Mutating a nanobody against a DUF559 protein

The starting design is a nanobody modelled against a DUF559 domain-containing protein from Alphaproteobacteria. It sits on a patch of helices and neighboring loops, using all three of its CDR loops and part of its framework.

The target sequence, which may be a single domain of the protein: MRAERKTFDRAKALRRDLSLPEVVLWECLRGRRLGGLRFRRQHPVGPYVLDFYCAKPRLAVEVDGAHHDLPEQMSHDQRRDSWLGAQGIRVIRIAATDILDERALDGMLVMIAGAAEREGG

The starting nanobody: QVQLQESGGGLVQPGGSLRLSCAASGFTDDDAIESWVRQAPGEGREWVSTISVSTGSTYYADSVKGRFTIARDNVKNTLYLLMDSLKSDDTAVYYCARRLLRPPLIRYWGQGTQVTVSS

Here is the predicted structure of the unmutated complex.
Amino acid sequence: MRAERKTFDRAKALRRDLSLPEVVLWECLRGRRLGGLRFRRQHPVGPYVLDFYCAKPRLAVEVDGAHHDLPEQMSHDQRRDSWLGAQGIRVIRIAATDILDERALDGMLVMIAGAAEREGG
Amino acid sequence: QVQLQESGGGLVQPGGSLRLSCAASGFTDDDAIESWVRQAPGEGREWVSTISVSTGSTYYADSVKGRFTIARDNVKNTLYLLMDSLKSDDTAVYYCARRLLRPPLIRYWGQGTQVTVSS
């Protein structure tokens, strides 16, 4: 499914403005450095933009901020996840604090690689 | 032994400019990112800017974008932060940090340099 024009325009703008957790994670993923997997950042799909997306295993990785306790935000996230699931896209959410903690980050990268390899098997 | 040492801090008037340096020694792996992080009195640490050592890609926090420039001298292994249009809100201790992008993903910190923006 191709993204709507407005979603595509937002994705182009967002690729210029990463938060620190997103920068750290992207630098760990880019250039096929995690298990040869090709991730793209701020990938548009339908009405949504995915933080990081690997097409072959259809795997999205999302950086989760501390502000997901608002009811409206949680409803939007549930609708988004349902829509992505209908497209066959799995989503892994990682807390920003886990990315910034070097010990947690190593475990998160192992988890991402493992999830992607499961799809290949 | 791996070390990071900041310098170049000082007192400057609002609207002024300053250049911080961070000398890195003991590193043999350029698969890393280097960052500036600042901490104002009584506050938590705030990310300022990051550069990839291997690719040169640069990243900025919204609060400093357009005013600050991160740069690196790969021959001297020295990280810079060029700060323009300084405001009182920029007053803080500035730390450089280096994070390896391969396991064990270790992050190293310098000891900090004080920047004070005051009339």

Every structure and binding outcome described here comes from a computer prediction, and none has been measured. Residues are numbered sequentially along each chain, without an antibody numbering scheme.

At the center of the site is the target's Glu27. It takes hydrogen bonds from the nanobody's Ser52 and Tyr59, while Ile33 and Leu101 rest against it. Beside it, the target's Leu20, Val23 and Val24 form a nonpolar strip, covered by the nanobody's Trp47, Thr50 and Arg99. Salt bridges join the nanobody's Asp31 and Lys65 to the target's Arg33 and Asp17, respectively, and CDR3 reaches a second patch around the target's Leu100, Glu102, Leu105 and Asp106. Each step mutates the best design so far, called the template, and is compared with it.

Step 1 puts leucine in place of Ile33 in CDR1, isoleucine in place of Ser52 in CDR2 and valine in place of Ile106 in CDR3. The first two positions contact the target's Glu27, and the third grazes its Glu102. Predicted affinity decreases sharply, and the variant has no reliable placement on the target. One plausible cause is that isoleucine lacks the hydroxyl that Ser52 offers to Glu27.

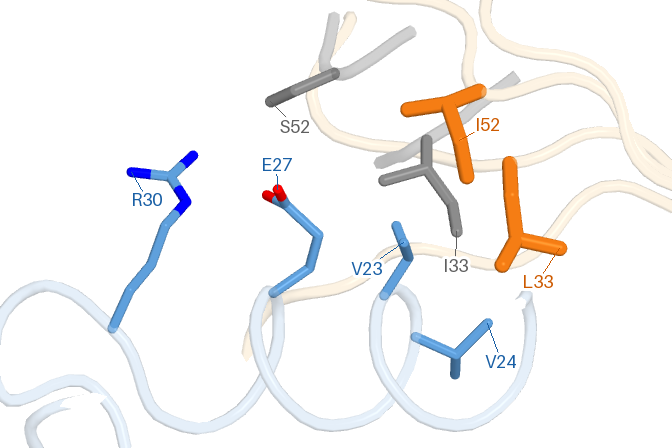
Leucine in place of Ile33 and isoleucine in place of Ser52, with old side chains gray, new ones orange and target residues, including Glu27, blue. Each close-up shows one of several predicted models, with close polar atoms joined by dashes; the text follows the consensus of the predictions, so the two can differ.

Step 2 tries valine in place of Tyr59 in CDR2 and lysine in place of Arg107 in CDR3. The tyrosine lies against the target's Leu18 and Val23 while bonding to Glu27, and the arginine hydrogen-bonds to the target's backbone at Leu100 and, through its own backbone, to Glu102. This is expected to be a much weaker binder, with no dependable pose. Valine has neither tyrosine's reach nor its hydroxyl, making it the likelier cause.

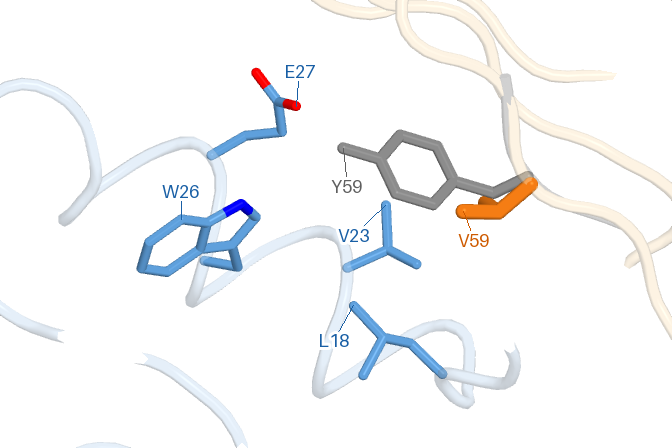
Valine in place of Tyr59, overlaid on the template's pose near the target's Leu18, Val23, Trp26 and Glu27.

Step 3 brings aspartate in place of Ser57 in CDR2, with methionine in place of Arg99 and valine in place of Ile106 in CDR3. Arg99 touches the target's Val24 and bonds to its Leu100 backbone, while Ser57 and Ile106 only brush its Glu27 and Glu102. The variant outperforms in silico and becomes the template. Met99 keeps the Val24 contact without the hydrogen bond. The nanobody's Leu105 and Arg107 now lean on the target's Glu102, and the former gains a backbone hydrogen bond to its Asp106. An uncharged methionine may suit the nonpolar strip, though no mutation is isolated, and Asp57 lands near the like charge of the target's Glu27.

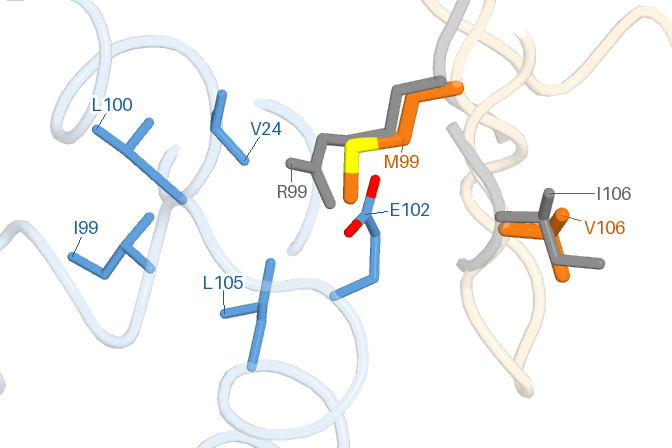
Methionine in place of Arg99 and valine in place of Ile106, with the target's Val24, Leu100 and Glu102.

Step 4 stays in CDR3, with phenylalanine in place of Leu101 and isoleucine in place of Leu105. The first leucine touches the target's Glu27 and Arg33, the second its Glu102, Leu105 and Asp106. The pair is expected to hurt. Ile105 keeps the same partners, but Phe101 trades Arg33 for the target's Cys28. The nanobody's Tyr59 also loses its bond to Glu27, and Thr50 parts from Val23, suggesting that the larger ring nudges CDR2 out of position.

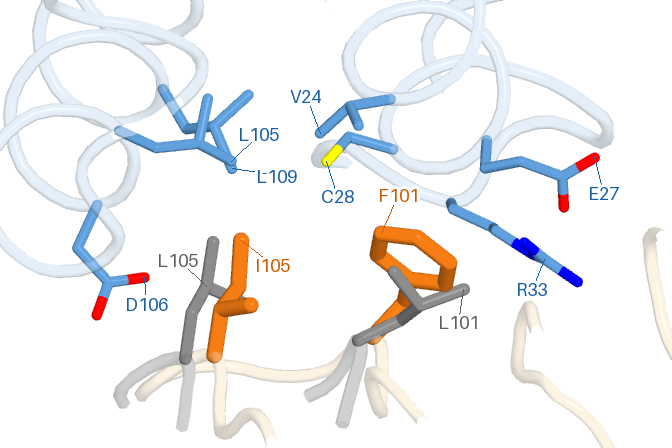
Phenylalanine in place of Leu101 and isoleucine in place of Leu105, near the target's Glu27, Cys28, Arg33 and Asp106.

Step 5 combines serine in place of Asp31 in CDR1, leucine in place of Ile33 and asparagine in place of Arg107. In the template, Asp31 and Arg107 form salt bridges with the target's Arg33 and Glu102, and Ile33 meets its Glu27. Predicted affinity decreases steeply, and no convincing complex emerges. Removing both charge pairs at once may be more than the interface can absorb.

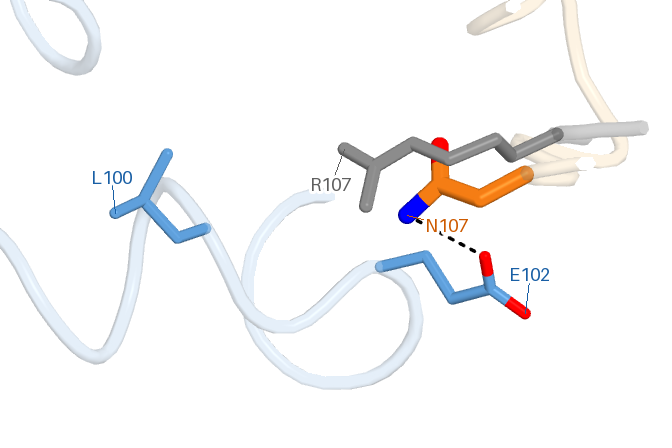
Asparagine in place of Arg107, beside the target's Leu100 and Glu102.

Step 6 sets tryptophan in place of both Ile33 and Met99, and histidine in place of Pro104 in CDR3. The old residues touch the target's Glu27, Val24 and, faintly, Asp106. The variant underperforms badly in silico, and its position is uncertain. Two bulky rings probably do not fit where the nanobody already lies close to the helix.

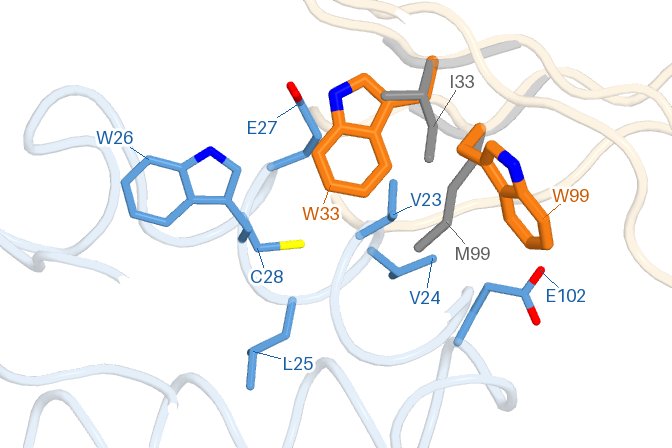
Tryptophan in place of Ile33 and Met99, overlaid on the template's pose along the target's Val23 to Cys28.

Step 7 uses asparagine in place of Asp31, the partner of the target's Arg33, and threonine in place of Ser54, a CDR2 residue that hydrogen-bonds to its Arg30. The result is expected to be a weaker binder. Asn31 hardly reaches Arg33, Thr54 bonds to Arg33 instead of Arg30, and the nanobody's Leu101 loses touch with Arg33. A neutral hydrogen bond seems an incomplete substitute for the salt bridge.

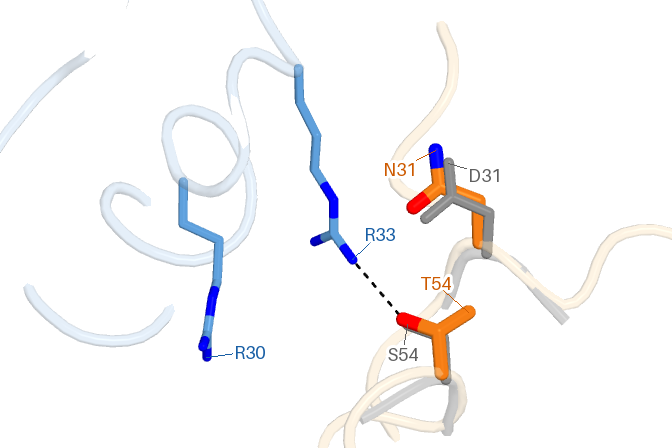
Asparagine in place of Asp31 and threonine in place of Ser54, with the target's Arg30 and Arg33.

Step 8 has serine in place of Asp57, which sits near the target's Glu27, and aspartate in place of Arg107, which holds its Leu100 backbone and Glu102. These mutations are expected to hurt a great deal. Ser57 finds no lasting partner, Asp107 faces the negative Glu102, and the nanobody's Leu105 loses its backbone bond to the target's Asp106. The nanobody's Arg102 also ends up near the target's positive Arg33. Since serine simply restores the starting residue, the charge reversal at 107 is the more likely problem.

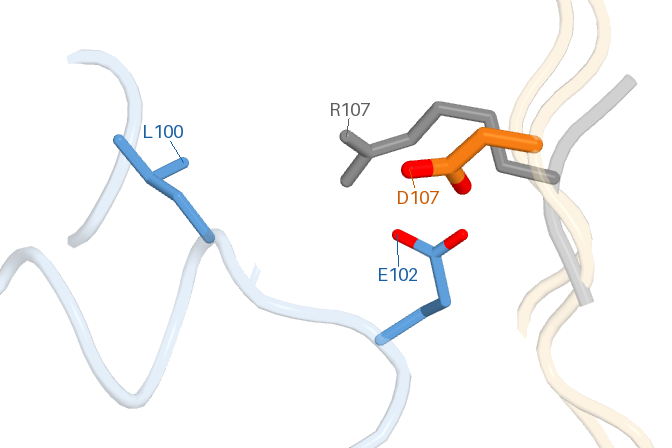
Aspartate in place of Arg107, next to the target's Leu100 and Glu102.

Step 9 tests glutamine in place of Asp31 and asparagine in place of Leu101. Both old residues contact the target's Arg33, and the leucine also covers its Glu27. Predicted affinity decreases greatly, leaving no trustworthy pose. The likely cost is losing a charge pair and nonpolar cover on the same side of the site.

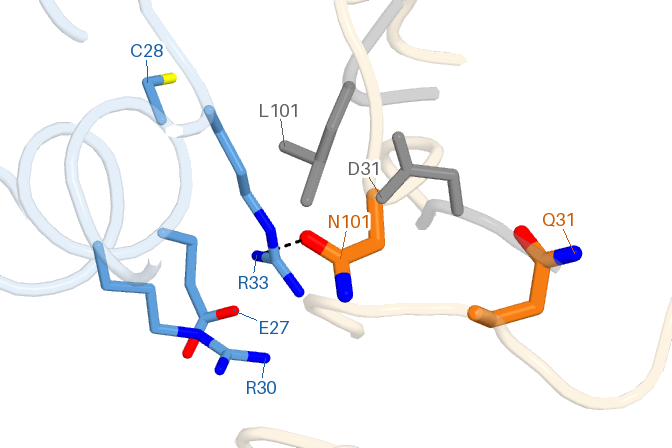
Glutamine in place of Asp31 and asparagine in place of Leu101, with the target's Glu27, Cys28, Arg30 and Arg33.

Step 10 puts tryptophan in place of Leu105 and lysine in place of Arg107. The leucine lies against the target's Glu102, Leu105 and Asp106, and the arginine engages its Leu100 and Glu102. This variant is expected to be a stronger binder and becomes the template. Trp105 keeps those neighbors and also reaches the target's Cys28 and Leu109, though the backbone bond to Asp106 goes. Lys107 still bonds to the Leu100 backbone and touches Glu102, without the salt bridge. The broad indole ring plausibly helps by spanning the two helical patches, although neither mutation is tested alone.

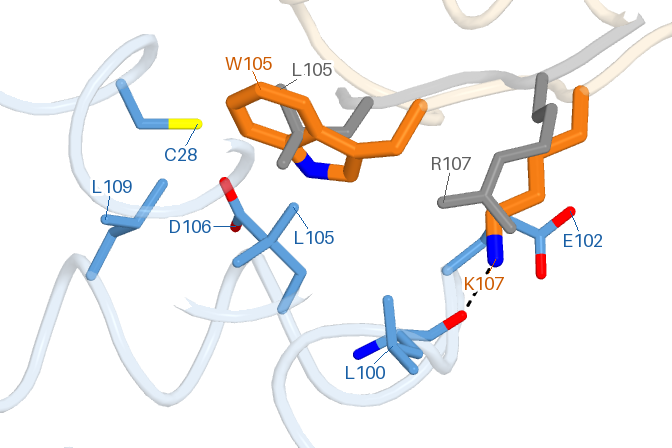
Tryptophan in place of Leu105 and lysine in place of Arg107, with the target's Cys28, Leu100, Glu102 and Leu109.

Step 11 introduces aspartate in place of Ile33 and glutamate in place of both Thr50, in CDR2, and Pro104. These positions touch the target's Glu27, Val23 and, lightly, Glu102. In silico the variant underperforms by a wide margin and finds no clear way to dock. The new acids would probably face either other acids or a nonpolar surface that cannot compensate for their lost water.

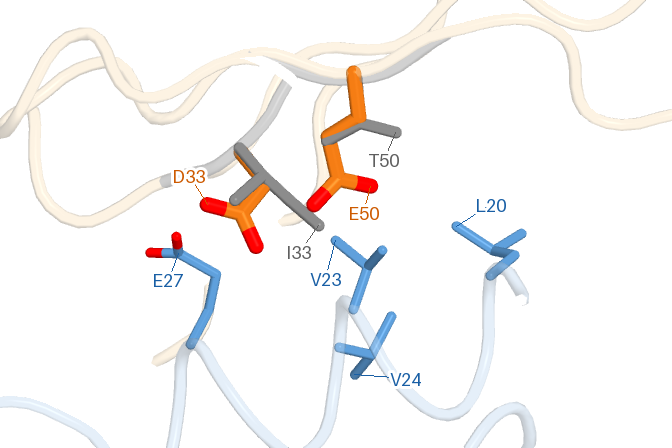
Aspartate in place of Ile33 and glutamate in place of Thr50, overlaid on the template's pose by the target's Leu20, Val23, Val24 and Glu27.

Step 12 takes threonine in place of Asp31, phenylalanine in place of Ser52 and leucine in place of Tyr59. Asp31 pairs with the target's Arg33, and the other two bond to its Glu27, with the tyrosine ring also lying along Leu18, Val23 and Trp26. A far weaker binder is expected, and the pose is unresolved. Stripping Glu27 of these hydroxyl partners while removing a salt bridge could account for it.

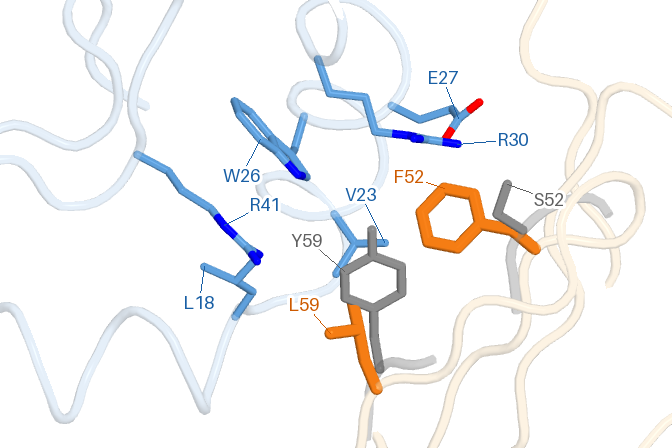
Phenylalanine in place of Ser52 and leucine in place of Tyr59, near the target's Val23, Trp26, Glu27 and Arg30.

Step 13 pairs isoleucine in place of Thr50 with arginine in place of Tyr59. Both old residues rest on the target's Val23, and the tyrosine bonds to its Glu27. The combination is expected to hurt severely, and the modelled placement is unreliable. Arginine might look like a natural partner for glutamate, but it is probably a poor replacement for an aromatic ring on this nonpolar surface.

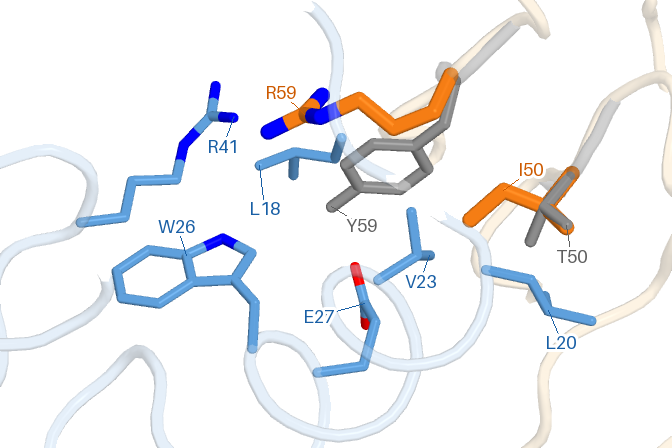
Isoleucine in place of Thr50 and arginine in place of Tyr59, overlaid on the template's pose with the target's Leu18, Val23, Trp26 and Glu27.

Step 14 tries leucine in place of Ile33, which touches the target's Glu27, and arginine in place of Lys107, which contacts its Leu100 and Glu102. Predicted affinity is essentially unchanged, so the template stays. Leu33 meets both Val24 and Glu27 on the target, and Arg107 keeps the bond to the Leu100 backbone. Both swaps appear tolerable, which suggests that the losses in steps 1 and 5 come from the mutations accompanying Leu33, and that the gain in step 10 owes more to tryptophan than to lysine.

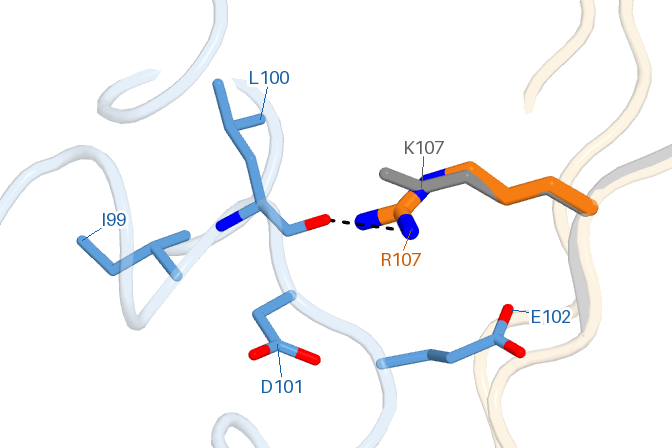
Arginine in place of Lys107, beside the target's Ile99, Leu100, Asp101 and Glu102.

Step 15 brings arginine in place of Tyr59, isoleucine in place of Val106 and alanine in place of Lys107. Val106 has no regular partner, whereas the tyrosine and lysine bond to the target's Glu27 and Leu100. Predicted affinity decreases heavily, with no credible pose to inspect. The tyrosine ring is gone again and alanine cannot reach the target's backbone, so two separate footholds are probably lost.

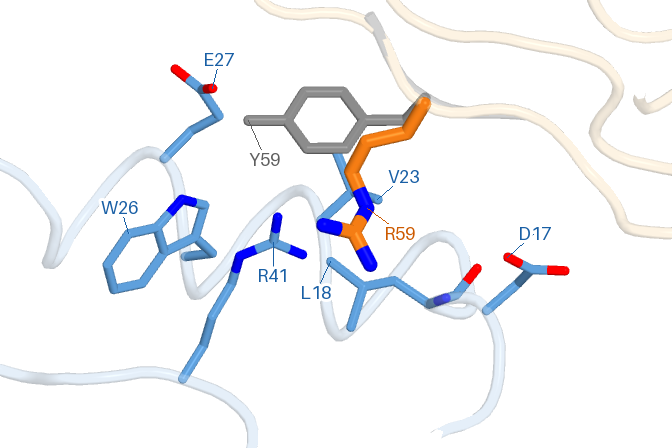
Arginine in place of Tyr59, overlaid on the template's pose near the target's Leu18, Val23, Trp26 and Glu27.

Step 16 sets tyrosine in place of Asp31, glutamate in place of Ser54 and aspartate in place of Leu101. On the target, the old residues respectively pair with Arg33, skim Arg30 and cover Glu27. The variant strongly underperforms in silico and cannot be placed with confidence. A lost salt bridge and a new negative charge beside Glu27 are both reasonable suspects.

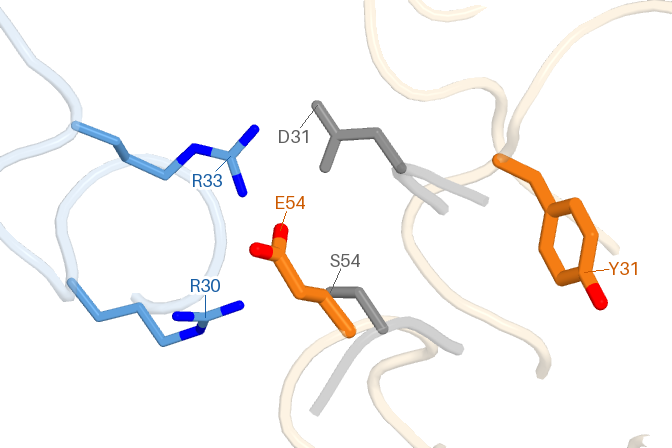
Tyrosine in place of Asp31 and glutamate in place of Ser54, with the target's Arg30 and Arg33.

The best design overall is the template from step 10: QVQLQESGGGLVQPGGSLRLSCAASGFTDDDAIESWVRQAPGEGREWVSTISVSTGDTYYADSVKGRFTIARDNVKNTLYLLMDSLKSDDTAVYYCARMLLRPPWVKYWGQGTQVTVSS

It carries Asp57, Met99 and Val106 from step 3, plus Trp105 and Lys107 from step 10. It is expected to be a much stronger binder than the starting design, though confidence in its modelled interface is only moderate.

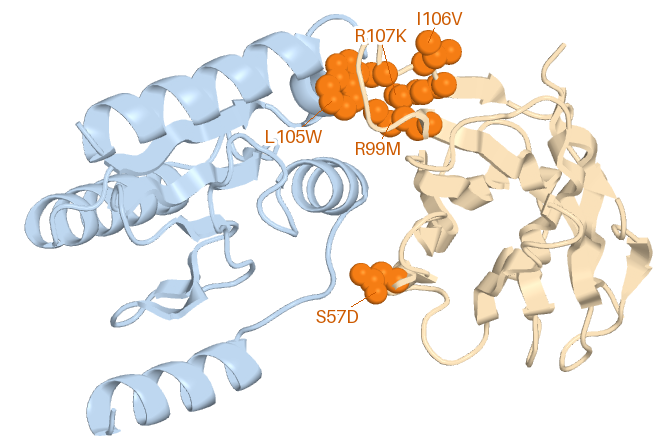
The final complex, with the target pale blue, the nanobody pale orange and the side chains that differ from the start as orange spheres.

Against this target, the predictions favor a binder that surrounds Glu27 with hydroxyls and moderately sized nonpolar side chains: serine at 52, tyrosine at 59, isoleucine or leucine at 33 and leucine at 101. In the best design, Trp47, Thr50 and Met99 cover the neighboring nonpolar strip, although Trp47 is never varied. Toward the edges, the predictions favor aspartate at 31 for the target's Arg33, tryptophan at 105 to reach its Cys28 and Leu109, and lysine or arginine at 107 for its Leu100 backbone and Glu102.

Because the mutations come in groups, the things to avoid are inferences too. The predictions disfavor variants that replace Asp31, Ser52 or Tyr59, crowd large rings into positions 33, 99 or 101, put acids at 33, 50 or 101, or leave a short neutral or acidic side chain at 107.